Scientist: The target is nucleoside-triphosphatase DRN29_00630, or possibly one domain of it: MHIKNILLTGKPGCGKTTLIKQIIEELGLDAGGFYTLEIRREGKREGFKIITLDGKEGLLAHVNIRSPYRVSKYGVDIKNLEEIGVKSILDALEKNKVIVIDEIGKMELFSEQFRNAVLAALDSQSKVLATIMLAANPFADEIKKRQDVKLFYLTPENRKKVKEEIKAIFQQSL

The starting minibinder is: NPSPEFLAKKRKLRELLEQLKQAKSQEERNRIEAQIDDVIDEIEPDPSYSKADGIIDEALIIMEQ

Co-folded model of the target and the binder:
Amino acid sequence: MHIKNILLTGKPGCGKTTLIKQIIEELGLDAGGFYTLEIRREGKREGFKIITLDGKEGLLAHVNIRSPYRVSKYGVDIKNLEEIGVKSILDALEKNKVIVIDEIGKMELFSEQFRNAVLAALDSQSKVLATIMLAANPFADEIKKRQDVKLFYLTPENRKKVKEEIKAIFQQSL
Amino acid sequence: NPSPEFLAKKRKLRELLEQLKQAKSQEERNRIEAQIDDVIDEIEPDPSYSKADGIIDEALIIMEQ
């Protein structure tokens, strides 16, 4: 059985997003989907944004967003997540690209469309390279248990080994 | 040596983390998490703080991020 779904988890700031970017660049992968980034103003975190691999951007969450969907002090912009983030997953799926999802996390999981897009990507023929929340969550926990998913817990100590392992997996299936 | 101000921030953070573990509703969790995020914003630039301390990592794990 060939694994095509790679998920990274680990402590915040352990370099999950950087590792995914390095793998895409080093293997020359044709990839779509999105990343998230912090928004900071004068050293203070004010929110998060989505950046698609083809360069579209939008707010994911912000202190100034009034929304019934909230994590901590941030209101979540579900419409932007769906119109930019979910759309980037579905476009990559349609084009048979490697699908990047950073992150399968608490903010994104408010969206049923996002949850469905994640499952569609995992069930498809496309390779998936994603990050997933460390903490317990019913949806995320079911994904982590899937037989067709390889889950890595990333640390500074294992980073190089994990990168080499992921590259080997994707080269076997390229 | 860590400053008394930094140690007070760590105590505050630990107190909030204990409150978060006992929270009974999402609205209560959001209020406590907002305070935790504010304290993290104060700890990160503090000259006494280093990543080896681990307190911010612990907080983010407990907050499910």

Colleague: All the structures and binding effects we discuss are computed predictions, not measurements.

Scientist: The first candidate is E33G+Q65A. Binder Glu33, in helix 2, packs and hydrogen-bonds against target Ser72, while terminal Gln65 has no steady contact. Would it improve our hit?

Colleague: Yes, a predicted improvement, and it becomes the current lead. Gly33 keeps a backbone hydrogen bond to Ser72, Ala65 grazes target Lys106 and Ala135, and binder Glu64 now meets target Met133 and approaches Glu103. Smaller side chains may allow a closer fit, though this candidate cannot separate the swaps.

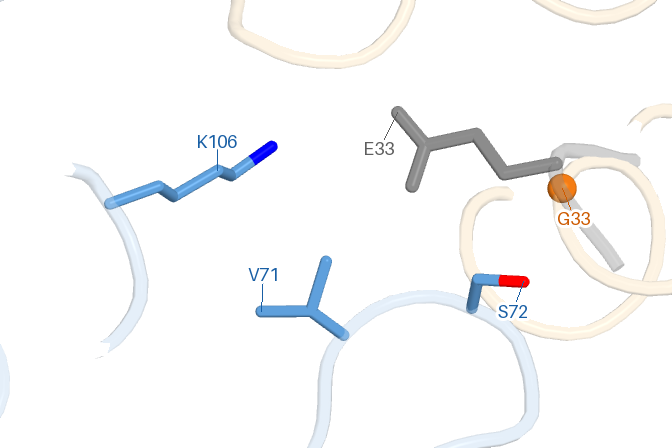
E33G near Val71, Ser72 and Lys106, with the old side chain gray, the new one orange and target residues blue. Dashes in these pictures mark polar contacts in a single prediction; the text goes by what most predictions agree on, which may be fewer bonds.

Scientist: Binder Met63, in helix 3, makes a backbone hydrogen bond to target Lys106. Does binding rise after M63D?

Colleague: No, predicted binding falls sharply, and the binder cannot be placed reliably. Perhaps the position needs a hydrophobic side chain.

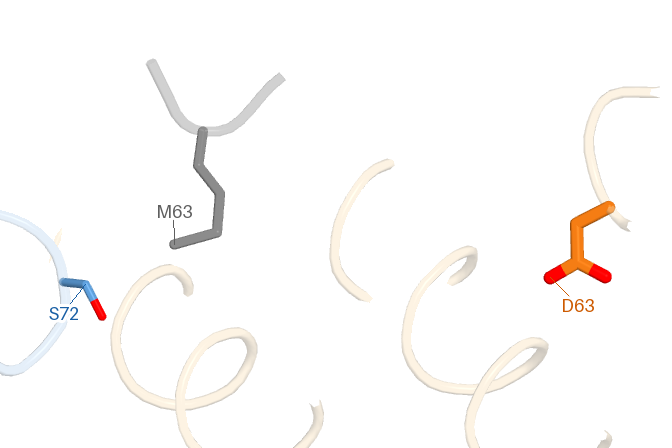
M63D, overlaid on the earlier pose, near target Ser72.

Scientist: How does L60S+I61T affect recognition? In helix 3, Leu60 rests on target Pro12, and Ile61 on Lys11 and Leu134.

Colleague: Predicted recognition suffers. Ser60 only brushes Pro12, Thr61 keeps just Leu134, and binder Met63 loses its bond to Lys106. Together, these small polar residues probably cover the patch less well.

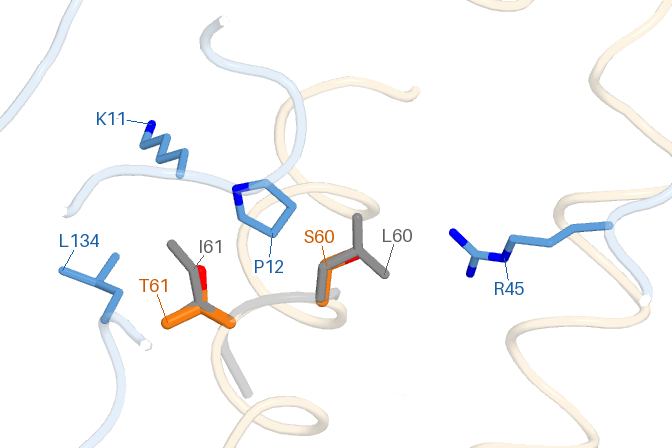
L60S+I61T with target Lys11, Pro12 and Leu134.

Scientist: Would I61D, at that same contact with target Lys11 and Leu134, improve on the current lead?

Colleague: No, the model shows a large setback, with no dependable pose. Burying a carboxylate against leucine is probably too costly, even with a lysine nearby.

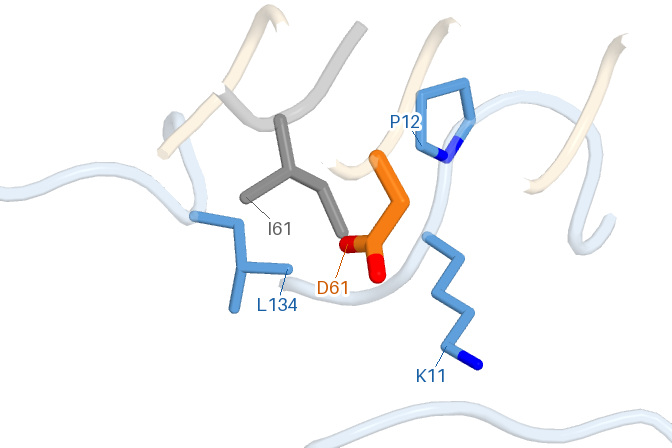
I61D with target Lys11, Pro12 and Leu134.

Scientist: Asp38, in helix 2, forms a salt bridge with target Lys73. Does D38Y raise binding?

Colleague: No, it is predicted to fall. Tyrosine lies against Lys73, and binder Ala34 loses its backbone bond to target Ser72. Packing apparently cannot replace the charge pair.

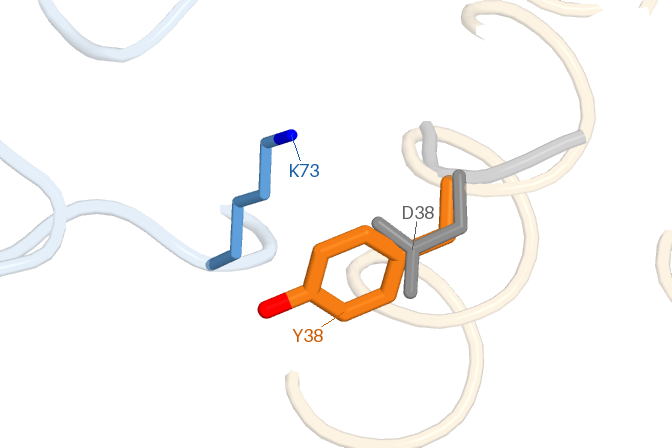
D38Y beside target Lys73.

Scientist: What does M63W do to recognition, given Met63's backbone bond to target Lys106?

Colleague: It suffers in the prediction, and the pose becomes uncertain. Tryptophan is hydrophobic but may be too bulky here.

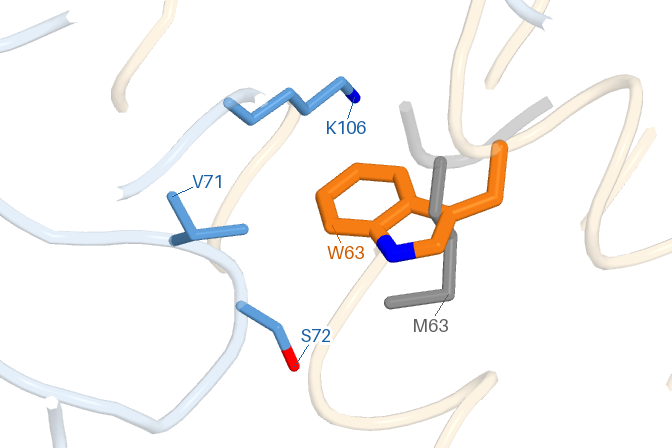
M63W near target Val71, Ser72 and Lys106.

Scientist: Ile62, in helix 3, has no steady target contact. Would I62T give us a better hit?

Colleague: Yes, a computed improvement, so it carries forward. Thr62 makes no steady contact either, but neighboring Ile61 gains packing on target Pro12. The effect may be indirect, through how the helix sits.

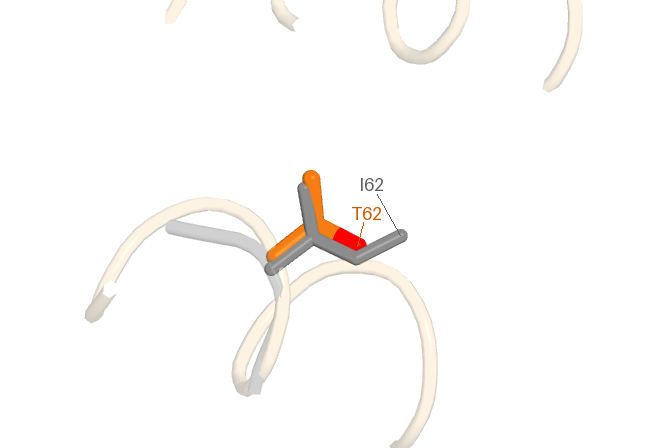
I62T, with no target residue close enough to draw.

Scientist: Binder Ala34 packs on target Lys73 and bonds to Ser72 through its backbone. Ala65 now makes a backbone bond to Lys106. Does binding rise with A34Q+A65L?

Colleague: No, expected binding drops steeply, and no convincing pose emerges. Either larger side chain could crowd the interface.

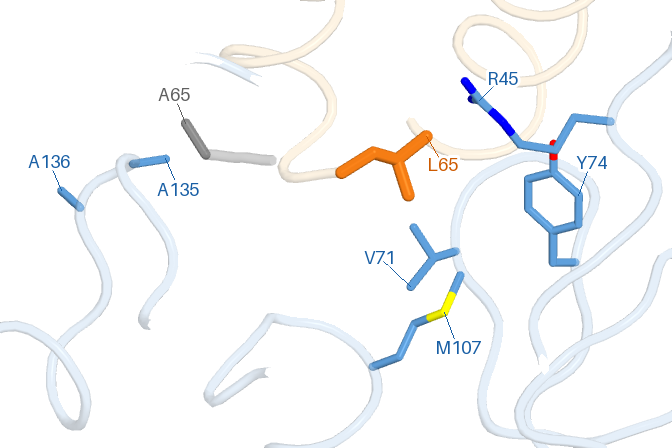
A65L, overlaid on the earlier pose, near target Val71, Tyr74, Ala135 and Ala136.

Scientist: How about recognition with A34S+E64D? Ala34 touches target Ser72 and Lys73. Glu64, ending helix 3, packs on Met133 and Ala135, bonds to the backbones of Leu134 and Ala135, and sits near like-charged Glu103.

Colleague: Predicted recognition suffers badly. Ser34 keeps alanine's contacts. Asp64 retains the Ala135 packing and makes a backbone bond to target Lys106, but loses its other contacts. Shorter reach is a plausible cause, although serine may contribute.

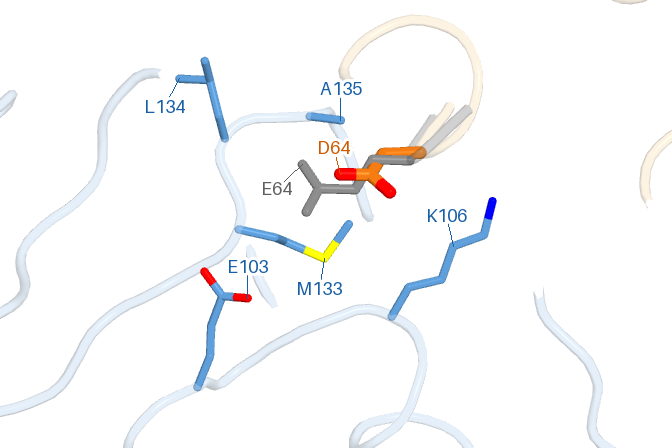
E64D with target Glu103, Lys106, Met133, Leu134 and Ala135.

Scientist: Asp37, in helix 2, has a salt bridge to target Arg45 and a hydrogen bond to Ser72. Would D37R improve our hit?

Colleague: No, it's a major predicted setback, with no trustworthy placement. Arginine probably both removes the bridge and repels Arg45.

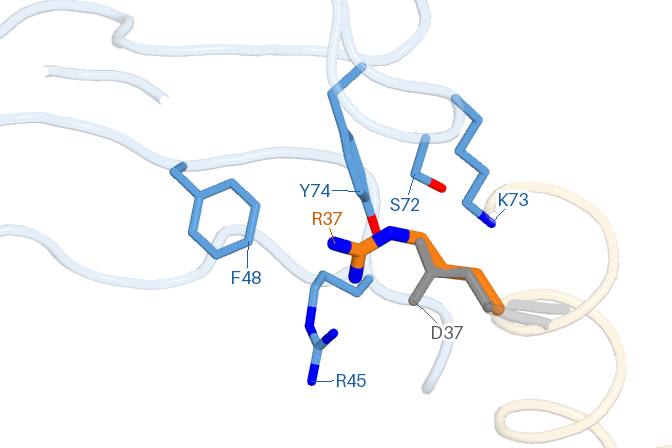
D37R, overlaid on the earlier pose, near target Arg45, Ser72 and Lys73.

Scientist: Does binding rise after E44K+Y49K? Binder Glu44 pairs with target Arg40, while Tyr49, in helix 3, has no steady partner.

Colleague: No, it stays about flat in the model, so we keep the current lead. Lys44 faces Arg40's like charge, and Lys49 has no steady partner either. That salt bridge seems dispensable, perhaps because it is exposed to water.

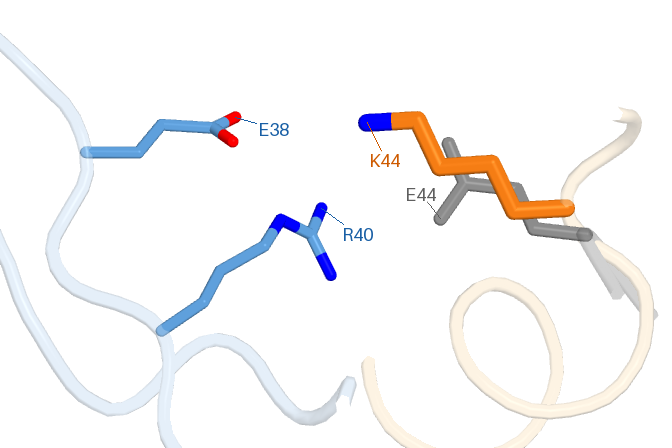
E44K near target Glu38 and Arg40.

Scientist: Asn30, in helix 2, packs on target Arg70, Val71 and Ser72, and bonds to Ser72's backbone. What does N30D do to recognition?

Colleague: Computed recognition suffers greatly, and the pose is unreliable. Aspartate is similar in size but lacks the amide hydrogens, so asparagine may be needed as a hydrogen-bond donor.

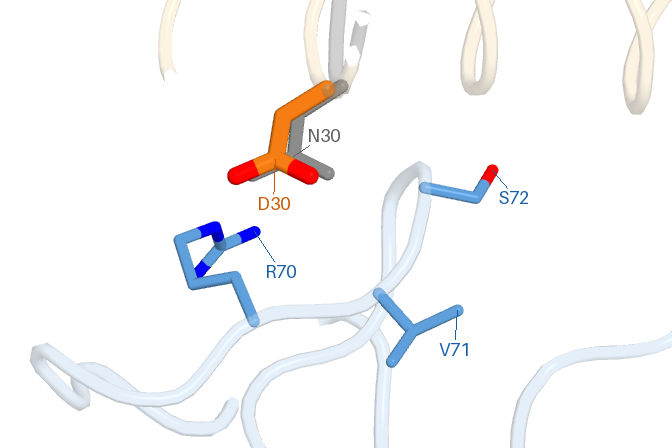
N30D with target Arg70, Val71 and Ser72.

Scientist: Would E27G+D53Q beat the current lead? Neither Glu27 in helix 2 nor Asp53 in helix 3 touches the target steadily.

Colleague: Yes, a predicted improvement, and both swaps stay. The new residues make no steady contact either, so the contacts don't explain the gain.

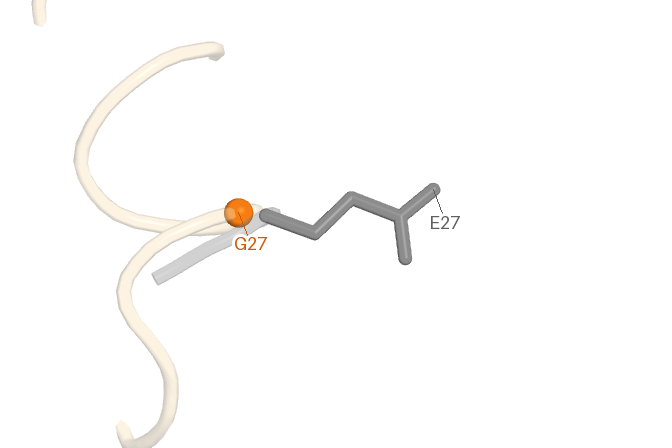
E27G, with no target residue close enough to draw.

Scientist: Does binding rise if D37G replaces the aspartate that holds target Arg45 and Ser72?

Colleague: No, modelled binding falls heavily. Gly37 makes no steady contact, and binder Asp41 picks up a bridge to Arg45, apparently without compensating. This suggests that losing the aspartate is costly even without adding a positive charge.

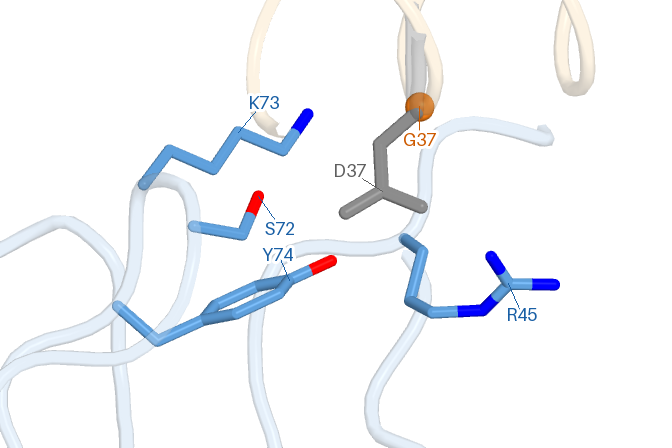
D37G with target Arg45, Ser72, Lys73 and Tyr74.

Scientist: And recognition with M63I, where methionine's backbone bonds to target Lys106?

Colleague: Predicted recognition improves, making this the current lead. Ile63 keeps that bond, and binder Asp57 now packs on target Lys11 and Pro12. Binder Glu64 trades its Ala135 packing and its bonds to Leu134 and Ala135 for a bond to Lys106's backbone. A compact hydrophobic residue may seat helix 3 better, which fits the aspartate and tryptophan results.

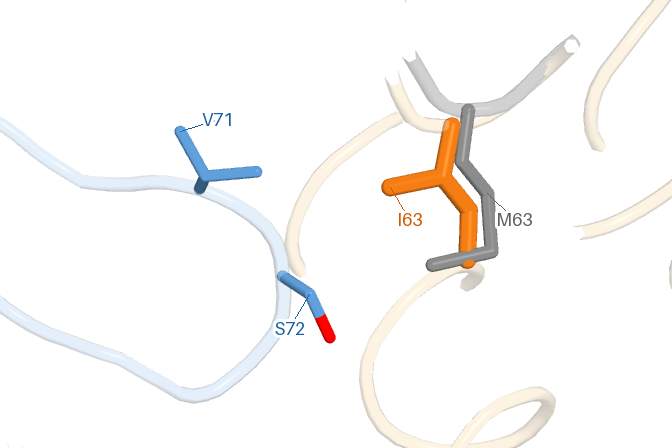
M63I near target Val71 and Ser72.

Scientist: Binder Leu60 rests on target Pro12. Would L60Q improve our hit?

Colleague: No, the prediction is a lateral change, and leucine stays. Gln60 still packs on Pro12, though binder Asp57 loses that contact and Glu64 stops packing on target Lys106 and Met133. Reaching the proline may matter more than being hydrophobic.

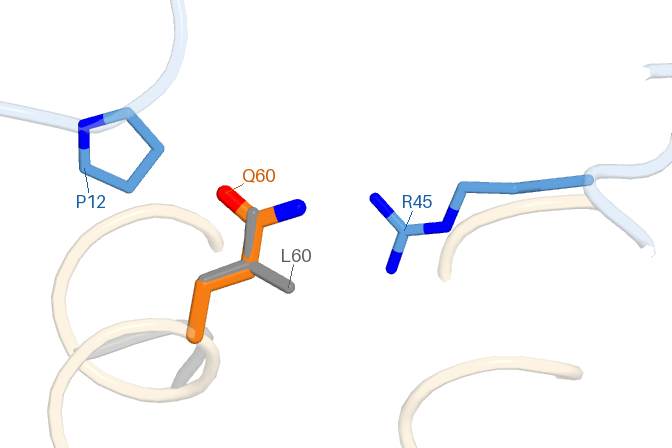
L60Q with target Pro12 and Arg45.

Scientist: Does D37R+I61V raise binding? Asp37 holds target Arg45 and Ser72, and Ile61 now packs on Pro12, Leu134 and Ala135.

Colleague: No, predicted binding plunges, leaving no credible pose. D37R did this alone earlier, so we learn little about valine.

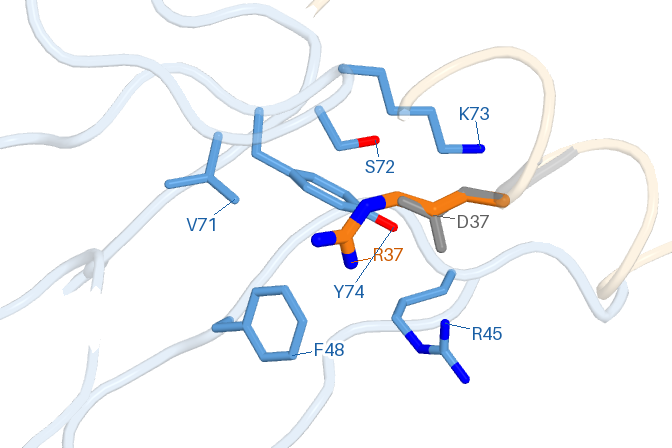
D37R, overlaid on the earlier pose, near target Arg45, Val71, Ser72 and Lys73.

Scientist: Binder Gly33 has a backbone bond to target Ser72. How does G33E, restoring the starting residue, affect recognition?

Colleague: It suffers greatly in the model. Glu33 regains its Ser72 contacts and bridges to target Lys106, binder Asp57 bridges to Lys11, and binder Arg29 no longer sits near Lys106. But binder Asn30 loses its Arg70 packing and its bond to Ser72's backbone. Glycine probably lets helix 2 sit close enough for Asn30 to engage, which seems to outweigh the extra salt bridges.

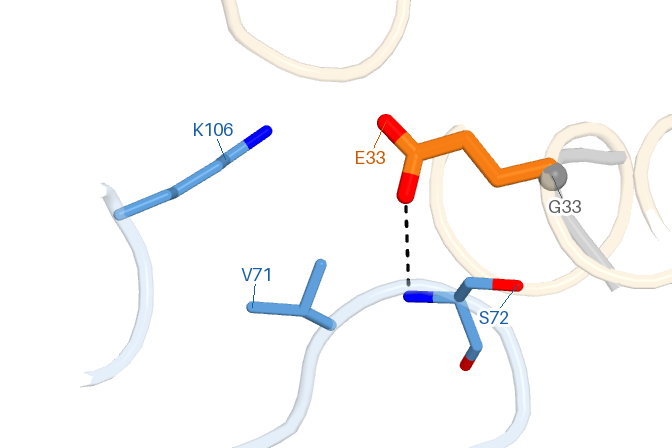
G33E with target Val71, Ser72 and Lys106.

Scientist: Would S48N improve on the current lead? Binder Ser48 lies in a loop with no steady target contact.

Colleague: No, it's a lateral move in the prediction, and serine stays. Asn48 makes no steady contact either, which likely explains the indifference.

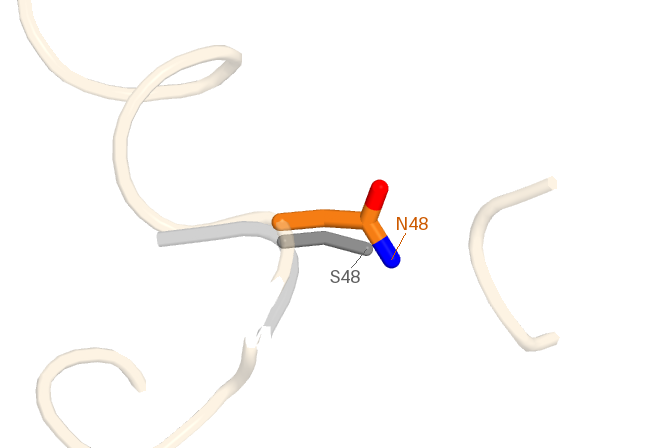
S48N, with no target residue close enough to draw.

Scientist: Which design is best overall?

Colleague: The one carrying E27G+E33G+D53Q+I62T+M63I+Q65A. It is predicted to bind far better than the start, with a confidently modelled interface: NPSPEFLAKKRKLRELLEQLKQAKSQGERNRIGAQIDDVIDEIEPDPSYSKAQGIIDEALITIEA

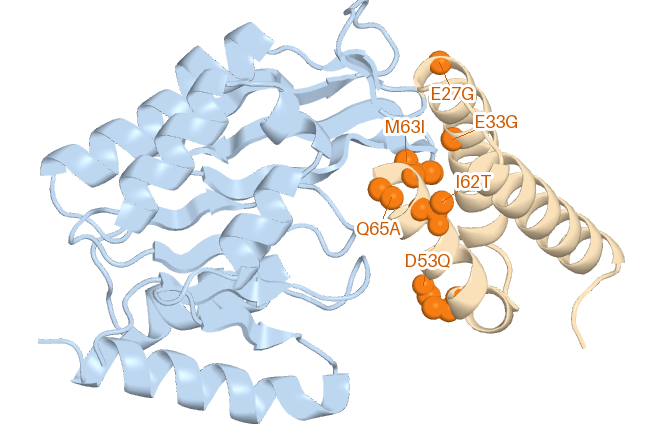
The final complex, with the target pale blue, the binder pale orange and side chains that differ from the start as orange spheres.

Scientist: What does this target want from a binder?

Colleague: On helix 2, the predictions favor a close fit against target Arg70 through Lys73, with a neutral amide at binder position 30, glycine at 33 and probably alanine at 34. They favor acids at 37 and 38 to meet target Arg45 and Lys73. Binder Asp41 also pairs with Lys73, though it is never swapped, while the charge at 44 seems to matter little.

On helix 3, they favor a side chain at 60 that reaches target Pro12, a hydrophobic one at 61 against Pro12, Leu134 and Ala135, and compact isoleucine at 63. Glutamate at 64 and alanine at 65, both near target Lys106, are less certain because they only change in paired swaps. Threonine at 62 seems to help indirectly.

They disfavor aspartate at 30, 61 or 63, tryptophan at 63, losing the acid at 37 or 38, and glutamate at 33, even though it adds a salt bridge.